Client: The target is an acylphosphatase from unclassified Elusimicrobiota. Its site puts exposed aromatic rings beside arginines and a glycine-rich loop, so one nanobody has to suit greasy, charged and backbone surfaces at once.

Target sequence: MMRLKLRISGSVQGVGYRFFMQGLARRQDLTGWVRNCSNGDVETEAQGQKERLEDFILQLEKGHPWAQVSKIMREPLPEKILEKGFEIRF

Starting nanobody: QVQLQESGGGLVQPGGSLRLSCAASGSISGFYFMGWYRQAPGKQREPVAISANGGSMGYAEPVKGRFTISRDNAQNKVYLQMNSLKPEDTAVYYCWLLDIGPLRESWGQGTQVTVSS

Here is the predicted structure of the unmutated complex.
């Protein structure tokens, strides 16, 4: 079990990217949240098993047919106990 | 096994309007996109409009402000209202679905839209 902060740059807003991420998180049993940043980036904290997080990141980079991801920065975070679900924040 | 059935294509004069419909049937997860792609003669298939079942929408730049995607979630339908049509909008329009759960695409058979004076 690990937790990551991801910052996703590129053409990633206005194309349902946060909804896509929520669907992927459910598929991989991840908890956390996602939001749009004012500079056009998308920011997320995601928690789950390492292998599931790696698949999640791969799909965030290459799996959305309308997004153009230029960079994903990652930062390890402390785990949260008893976190439920994966929320879209505004 | 998702099947997509399109309707609403046809011949229209420049400046005119058409409304495309697409109905999805079969087993779909709770997270999916539906939308429209198009393919003009001699060109690659390109995206037109996308709608998430949660309400998010996106458009390709050439159609922004002229095309509107909308949904009927109760019937798993998506619509494309196409206004101010131009000759360059002439293409076969394909309904498309991405089921995010299994990461599975489905495509309709296409409906011809022709914009000609």
């Amino acid at each position: 079990m690990m937790r990551l902060k991801l910052r996703i740059s590129g053409s990633v807003q206005g194309v349902g990217y946060r909804f896509f991420m929520q669907g992927l998180a459910r598929r991989q049993d991840l908890t956390g949240w996602v939001r749009n940043c004012s500079n056009g980036d998308v920011e997320t904290e995601a928690q789950g098993q390492k292998e599931r997080l790696e698949d999640f990141i791969l799909q965030l980079e290459k799996g959305h047919p309308w997004a153009q991801v230029s960079k994903i920065m990652r930062e390890p975070l402390p785990e949260k106990i008893l976190e439920k679900g994966f929320e879209i924040r505004f | 096994q998702v099947q997509l059935q399109e309707s609403g294509g046809g011949l229209v004069q420049p400046g005119g309007s058409l409304r495309l419909s697409c109905a999805a049937s079969g087993s779909i997860s709770g997270f999916y996109f539906m939308g429209w792609y198009r393919q003009a003669p001699g060109k690659q298939r390109e995206p037109v409009a996308i709608s998430a079942n949660g309400g998010s929408m996106g458009y390709a730049e050439p159609v922004k402000g002229r095309f509107t995607i909308s949904r009927d979630n109760a019937q798993n339908k998506v619509y494309l209202q196409m206004n101010s049509l131009k000759p360059e909008d002439t293409a076969v329009y394909y309904c498309w679905l991405l089921d995010i759960g299994p990461l599975r695409e489905s495509w309709g058979q296409g409906t011809q839209v022709t914009v000609s004076s």

Consultant: Every structure here, and every gain, loss or tie, is computed rather than measured. Numbering runs sequentially along each chain, not by an antibody scheme. Each trial changes the running best binder, initially your starting nanobody.

Client: In CDR1, Phe31 lies against target Phe19, Gln22, Gly23 and Arg26, and Phe33 against target Gly16, Phe19, Phe20 and His64. True or false: phenylalanine 31 to leucine with phenylalanine 33 to tyrosine would boost affinity.

Consultant: False; predicted affinity falls sharply, and no reliable binding pose emerges. The added hydroxyl may sit badly among the target's rings, but neither change is isolated.

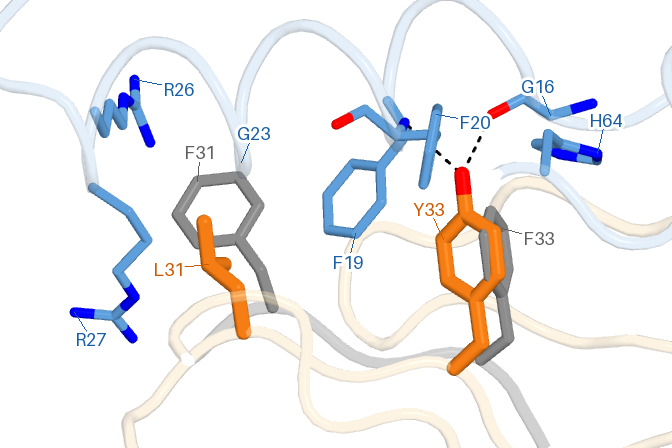
Phenylalanine 31 to leucine and phenylalanine 33 to tyrosine near target Phe19 and Phe20, with old side chains gray, new ones orange and target residues blue. Only one of the repeated predictions is pictured each time, with dashes for its possible hydrogen bonds; the description keeps to bonds found in a majority of the models.

Client: Binder Asn53 in CDR2 grazes target Phe19, and Gly101 in CDR3 makes a backbone hydrogen bond to target Arg27. Up, down or flat for asparagine 53 to aspartate with glycine 101 to leucine?

Consultant: Down, steeply, in the prediction. The binder's placement becomes uncertain; one possible cost is a negative charge beside a nonpolar ring.

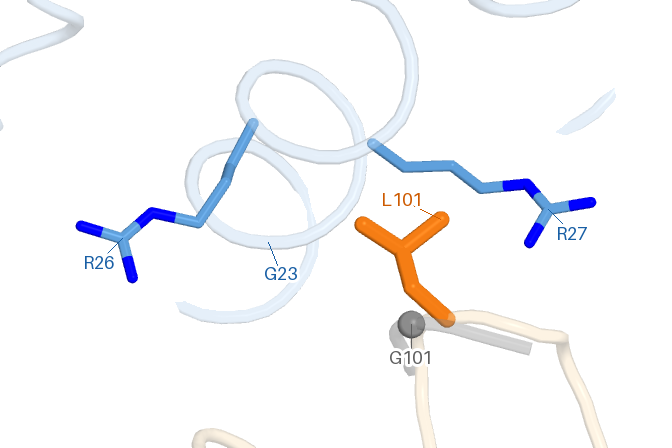
Glycine 101 to leucine, overlaid on the earlier pose, near target Gly23, Arg26 and Arg27.

Client: If we introduced phenylalanine 33 to tyrosine at the aromatic patch, with glycine 101 to proline beside target Arg27, should we expect improvement?

Consultant: No, expect a large decline, with no dependable complex. Tyrosine is again a suspect, though proline could also distort the binder's loop.

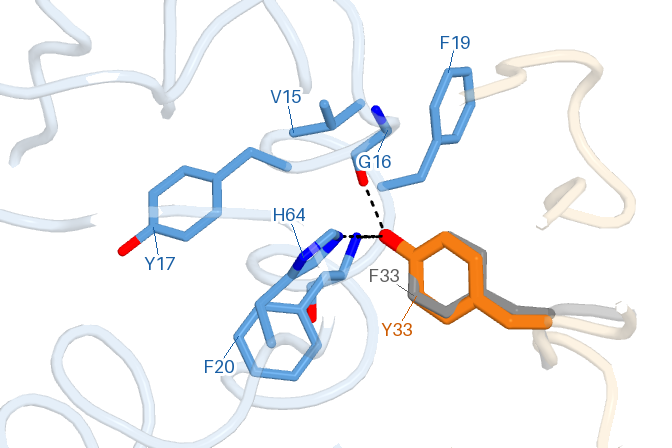
Phenylalanine 33 to tyrosine among target Gly16, Phe19, Phe20 and His64.

Client: Binder Gly55 in CDR2 and Arg104 in CDR3 make no lasting target contact. True or false: glycine 55 to serine with arginine 104 to lysine would raise affinity.

Consultant: False; computed affinity stays about level. Neither new residue engages the target. Binder Ser56 gains a hydrogen bond to the backbone of target Gly16 without evident benefit, so the starting design remains the running best.

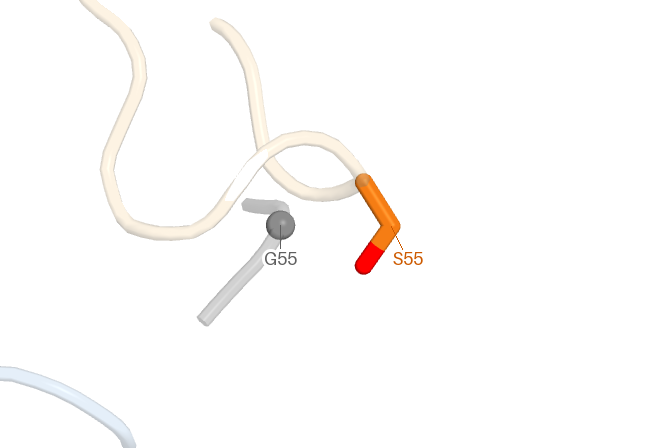
Glycine 55 to serine, with no target residue close enough to draw.

Client: Binder Tyr59 in CDR2 brushes target Trp66, and Leu103 in CDR3 rests on target Leu24 and Gln59. Up, down or flat for tyrosine 59 to asparagine with leucine 103 to isoleucine?

Consultant: Predicted binding goes far down, leaving no trustworthy contacts to read. Losing a ring or moving a side chain's branch point could each spoil the fit.

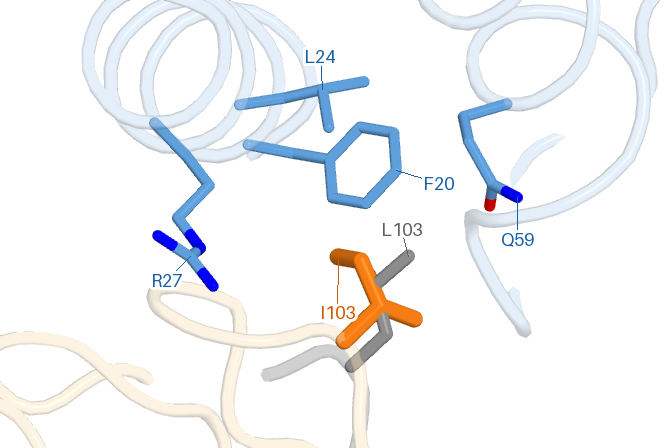
Leucine 103 to isoleucine near target Leu24, Arg27 and Gln59.

Client: Binder Phe31 covers the target helix, while in CDR2, Ile50 meets target Trp66 and Gly54 skims target Phe19. Should we expect improvement from phenylalanine 31 to glutamate, isoleucine 50 to phenylalanine and glycine 54 to proline?

Consultant: No, expect much weaker binding and no settled pose. Lost aromatic packing, crowding and a stiffened loop are all plausible causes.

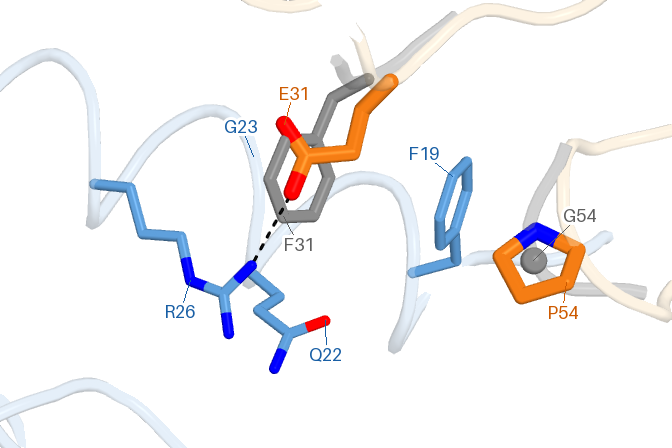
Phenylalanine 31 to glutamate and glycine 54 to proline near target Phe19, Gln22 and Arg26.

Client: Binder Gly58 in CDR2 just reaches target Gly14 and Trp66, and Leu98 in CDR3 contacts target Pro65. True or false: glycine 58 to aspartate with leucine 98 to isoleucine would strengthen binding.

Consultant: False; modelled affinity drops heavily, and the binder has no clear placement. Aspartate may lack room where glycine fits, or isoleucine may pack differently.

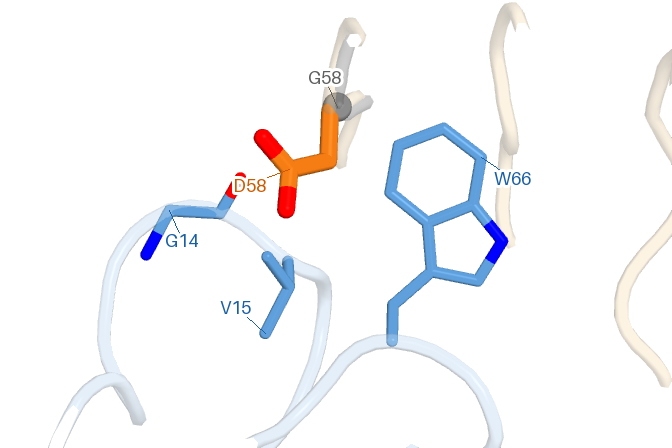
Glycine 58 to aspartate, overlaid on the earlier pose, near target Gly14, Val15 and Trp66.

Client: Take phenylalanine 33 to methionine and asparagine 53 to phenylalanine, both by target Phe19, plus glycine 101 to tyrosine by target Arg27. Up, down or flat?

Consultant: Far down, by prediction, with no convincing pose to explain why. Greasy side chains alone apparently do not guarantee a fit.

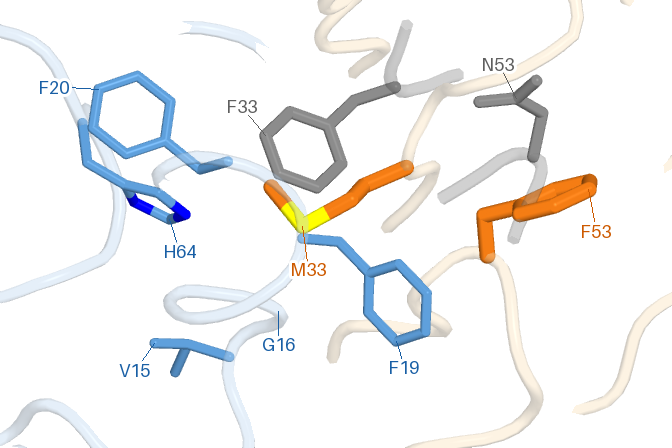
Phenylalanine 33 to methionine and asparagine 53 to phenylalanine near target Phe19, Phe20 and His64.

Client: Binder Gly30 in CDR1 has no regular partner, and Ser56 in CDR2 lightly touches target Gly16 and Phe19. Should glycine 30 to glutamate with serine 56 to glutamate improve the binder?

Consultant: Yes, improvement is expected, and both enter the running best. Glu30 forms a salt bridge with target Arg26. Glu56 nestles against the target loop, hydrogen bonding to the backbone of Gly14, Val15 and Gly16. Backbone amides can cradle a negative group, which probably suits this carboxylate, although either change could supply the gain.

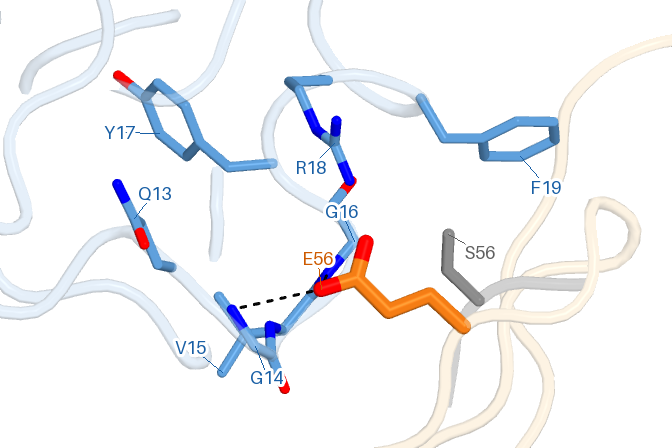
Serine 56 to glutamate beside target Gly14, Val15, Gly16 and Arg18.

Client: Binder Gly101 bonds through its backbone to target Arg27, which binder Pro102 only grazes. True or false: glycine 101 to leucine with proline 102 to glutamate would boost affinity.

Consultant: True, predicted affinity rises, and both are carried forward. Leu101 keeps the hydrogen bond and adds packing against target Gly23, Arg26 and Arg27. Glu102 hardly touches that last arginine, though its charge may suit the neighborhood. Binder Phe33 loses contact with target Phe19, and binder Leu103 with target Leu24. Leucine plausibly covers the arginines' hydrocarbon stems, but its earlier decline alongside binder Asp53 suggests that context matters.

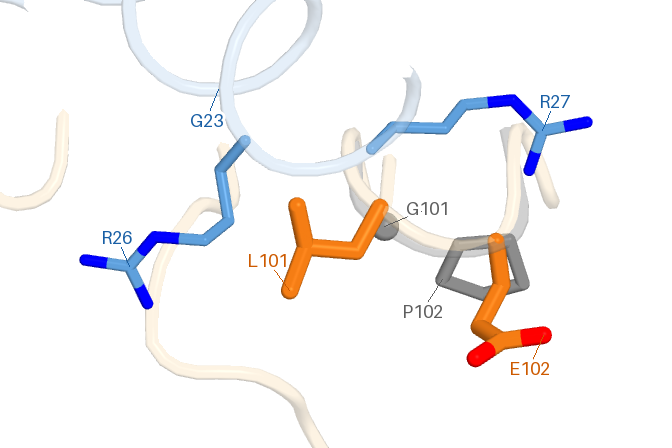
Glycine 101 to leucine and proline 102 to glutamate near target Gly23, Arg26 and Arg27.

Client: Binder Phe33 now meets target Gly16, Phe20 and His64; binder Gly54 skims target Phe19; and Trp96 in CDR3 leans on target Pro65. Up, down or flat for phenylalanine 33 to serine, glycine 54 to phenylalanine and tryptophan 96 to isoleucine?

Consultant: Down by a wide computed margin, without a credible pose. Removing two large rings may hollow out the interface.

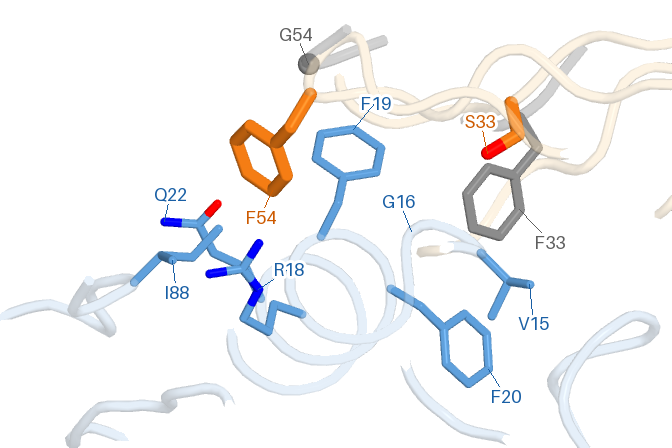
Phenylalanine 33 to serine and glycine 54 to phenylalanine, overlaid on the earlier pose, near target Arg18, Phe19 and Phe20.

Client: Binder Leu103 now lies against target Arg27 and Gln59. If we paired leucine 103 to tyrosine with phenylalanine 33 to serine at the aromatic patch, should we expect improvement?

Consultant: No, expect a steep decline and an unresolved complex. Small, polar serine may leave target Phe20 uncovered, though the bulkier tyrosine could contribute.

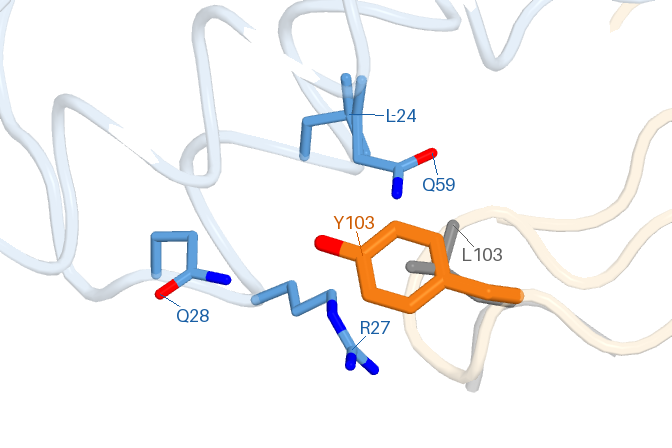
Leucine 103 to tyrosine, overlaid on the earlier pose, near target Leu24, Arg27 and Gln59.

Client: Ile100 in CDR3 sits among target Phe19, Phe20, Gly23 and Leu24, while binder Ile50 and, faintly, Tyr59 touch target Trp66. True or false: isoleucine 50 to valine, tyrosine 59 to tryptophan and isoleucine 100 to glutamate would raise affinity.

Consultant: False; predicted affinity plunges, and no pose is dependable. Burying a charge in that greasy patch is a likely cost, though the other changes may matter too.

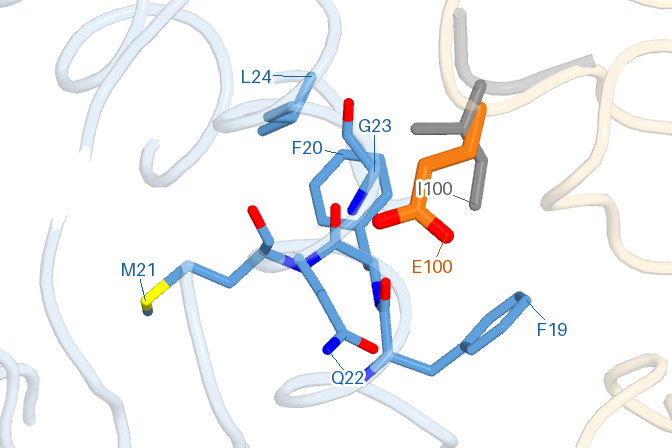
Isoleucine 100 to glutamate, overlaid on the earlier pose, among target Phe19, Phe20, Gly23 and Leu24.

Client: Binder Phe31 lies along the target helix, binder Phe33 meets target Phe20, and binder Asn53 now presses on target Phe19. Up, down or flat for phenylalanine 31 to tyrosine, phenylalanine 33 to leucine and asparagine 53 to histidine?

Consultant: Up, in the prediction, and all three join the running best. Tyr31 keeps the same helix contacts, His53 stays on target Phe19, and Leu33 reaches target Phe19, Phe20 and His64. Binder Ile50 picks up target Val15, and binder Leu98 moves from target Pro65 to Phe20. Compact, nonpolar leucine may let the surfaces settle together, but no single change can take the credit.

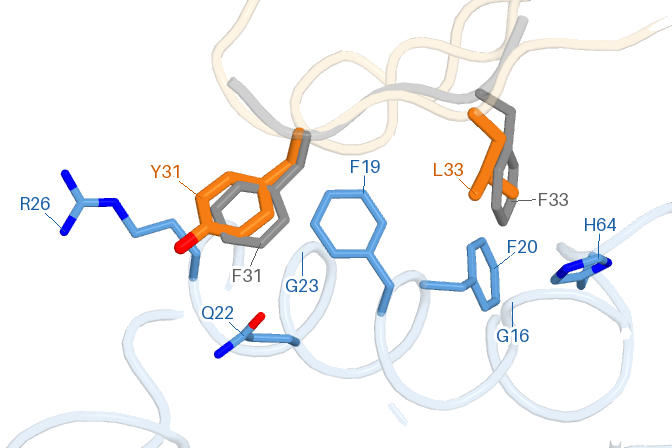
Phenylalanine 31 to tyrosine and phenylalanine 33 to leucine near target Phe19, Phe20, Arg26 and His64.

Client: Binder Glu56 holds the glycine-rich loop and now pairs with target Arg18. Binder Ile100 fills the greasy patch, and binder Leu101 lines target Arg26 and Arg27. Should glutamate 56 to serine, isoleucine 100 to tyrosine and leucine 101 to glutamate improve things?

Consultant: No, expect a large loss, with no reliable placement. Serine probably cannot replace the carboxylate's bonds, and tyrosine may crowd the helix.

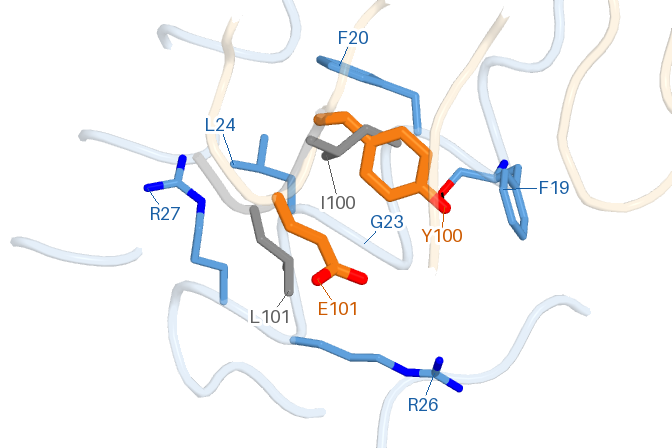
Isoleucine 100 to tyrosine and leucine 101 to glutamate near target Phe20, Leu24, Arg26 and Arg27.

Client: Binder Leu33 touches the target's rings, binder Glu56 its loop, and binder Glu102 just reaches its Arg27. True or false: leucine 33 to histidine, glutamate 56 to leucine and glutamate 102 to tyrosine would boost affinity.

Consultant: False; computed affinity is far lower and the pose uncertain. Leucine's side chain cannot accept the loop's hydrogen bonds, and histidine may be too polar for the aromatic patch.

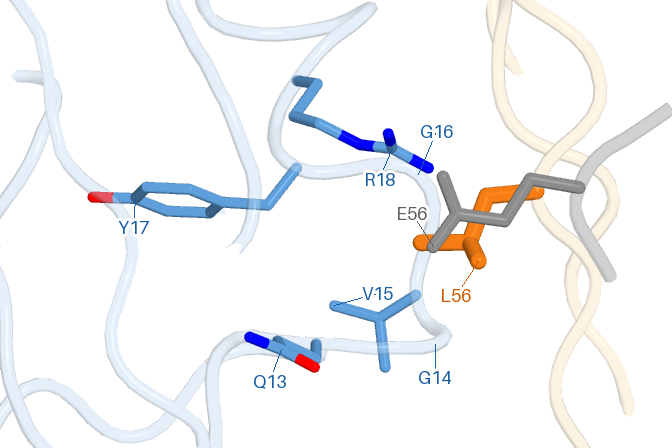
Glutamate 56 to leucine, overlaid on the earlier pose, beside target Gly14, Val15, Gly16 and Arg18.

Client: Binder His53 rests on target Phe19, which Tyr32 in CDR1 brushes, and Met57 in CDR2 grazes target Gly14. Up, down or flat for tyrosine 32 to aspartate, histidine 53 to phenylalanine and methionine 57 to alanine?

Consultant: Predicted binding goes sharply down. Phe53 and Ala57 keep their predecessors' contacts, while Asp32 has no stable partner. Binder Tyr31 and Leu33 both lose target Phe19, and framework Tyr37 loses its hydrogen bond to target Trp66. Binder Tyr32 may brace its neighbors, though that is not tested separately.

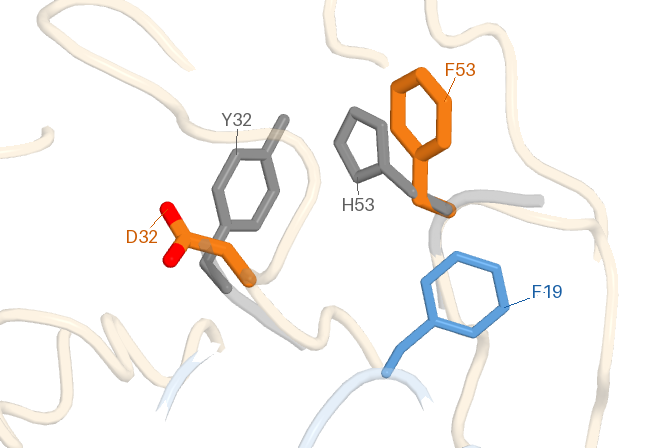
Histidine 53 to phenylalanine and tyrosine 32 to aspartate near target Phe19.

Client: Which design is best overall?

Consultant: The one carrying Glu30, Tyr31, Leu33, His53, Glu56, Leu101 and Glu102. It is predicted to bind far better than the start, with a confidently modelled interface.

Its sequence: QVQLQESGGGLVQPGGSLRLSCAASGSISEYYLMGWYRQAPGKQREPVAISAHGGEMGYAEPVKGRFTISRDNAQNKVYLQMNSLKPEDTAVYYCWLLDILELRESWGQGTQVTVSS

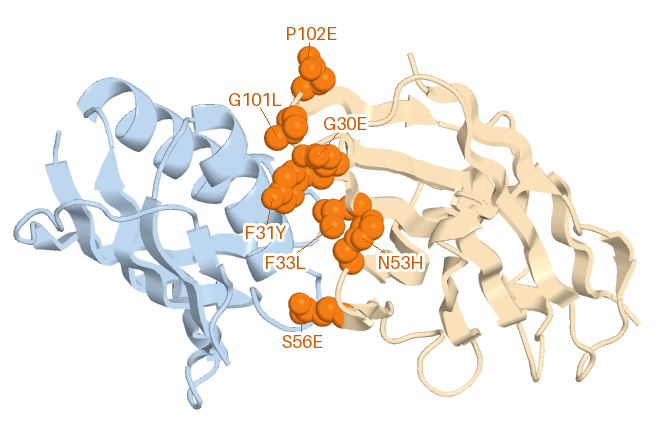
The final complex, with the target pale blue, the binder pale orange and side chains that differ from the start as orange spheres.

Client: What does this target want from a binder?

Consultant: The predictions favor closely fitted packing around target Phe19 and Phe20: an aromatic ring at binder position 31, histidine at 53, leucines at 33 and 98, and isoleucine at 100. They favor binder Glu56 for the target's loop backbone and Arg18, and binder Leu101 and Leu103 along target Arg27. Binder Tyr37, Pro47, Ile50 and Trp96 surround target Trp66. Binder Glu30 and Glu102 are less certain contributors, since neither keeps a firm contact in the final model.

The predictions disfavor designs with polar replacements at binder position 33, charge or extra bulk at 100, no carboxylate at 56 once it is established, or loss of the ring at 32. Every change comes with others, so these lessons rest on combinations.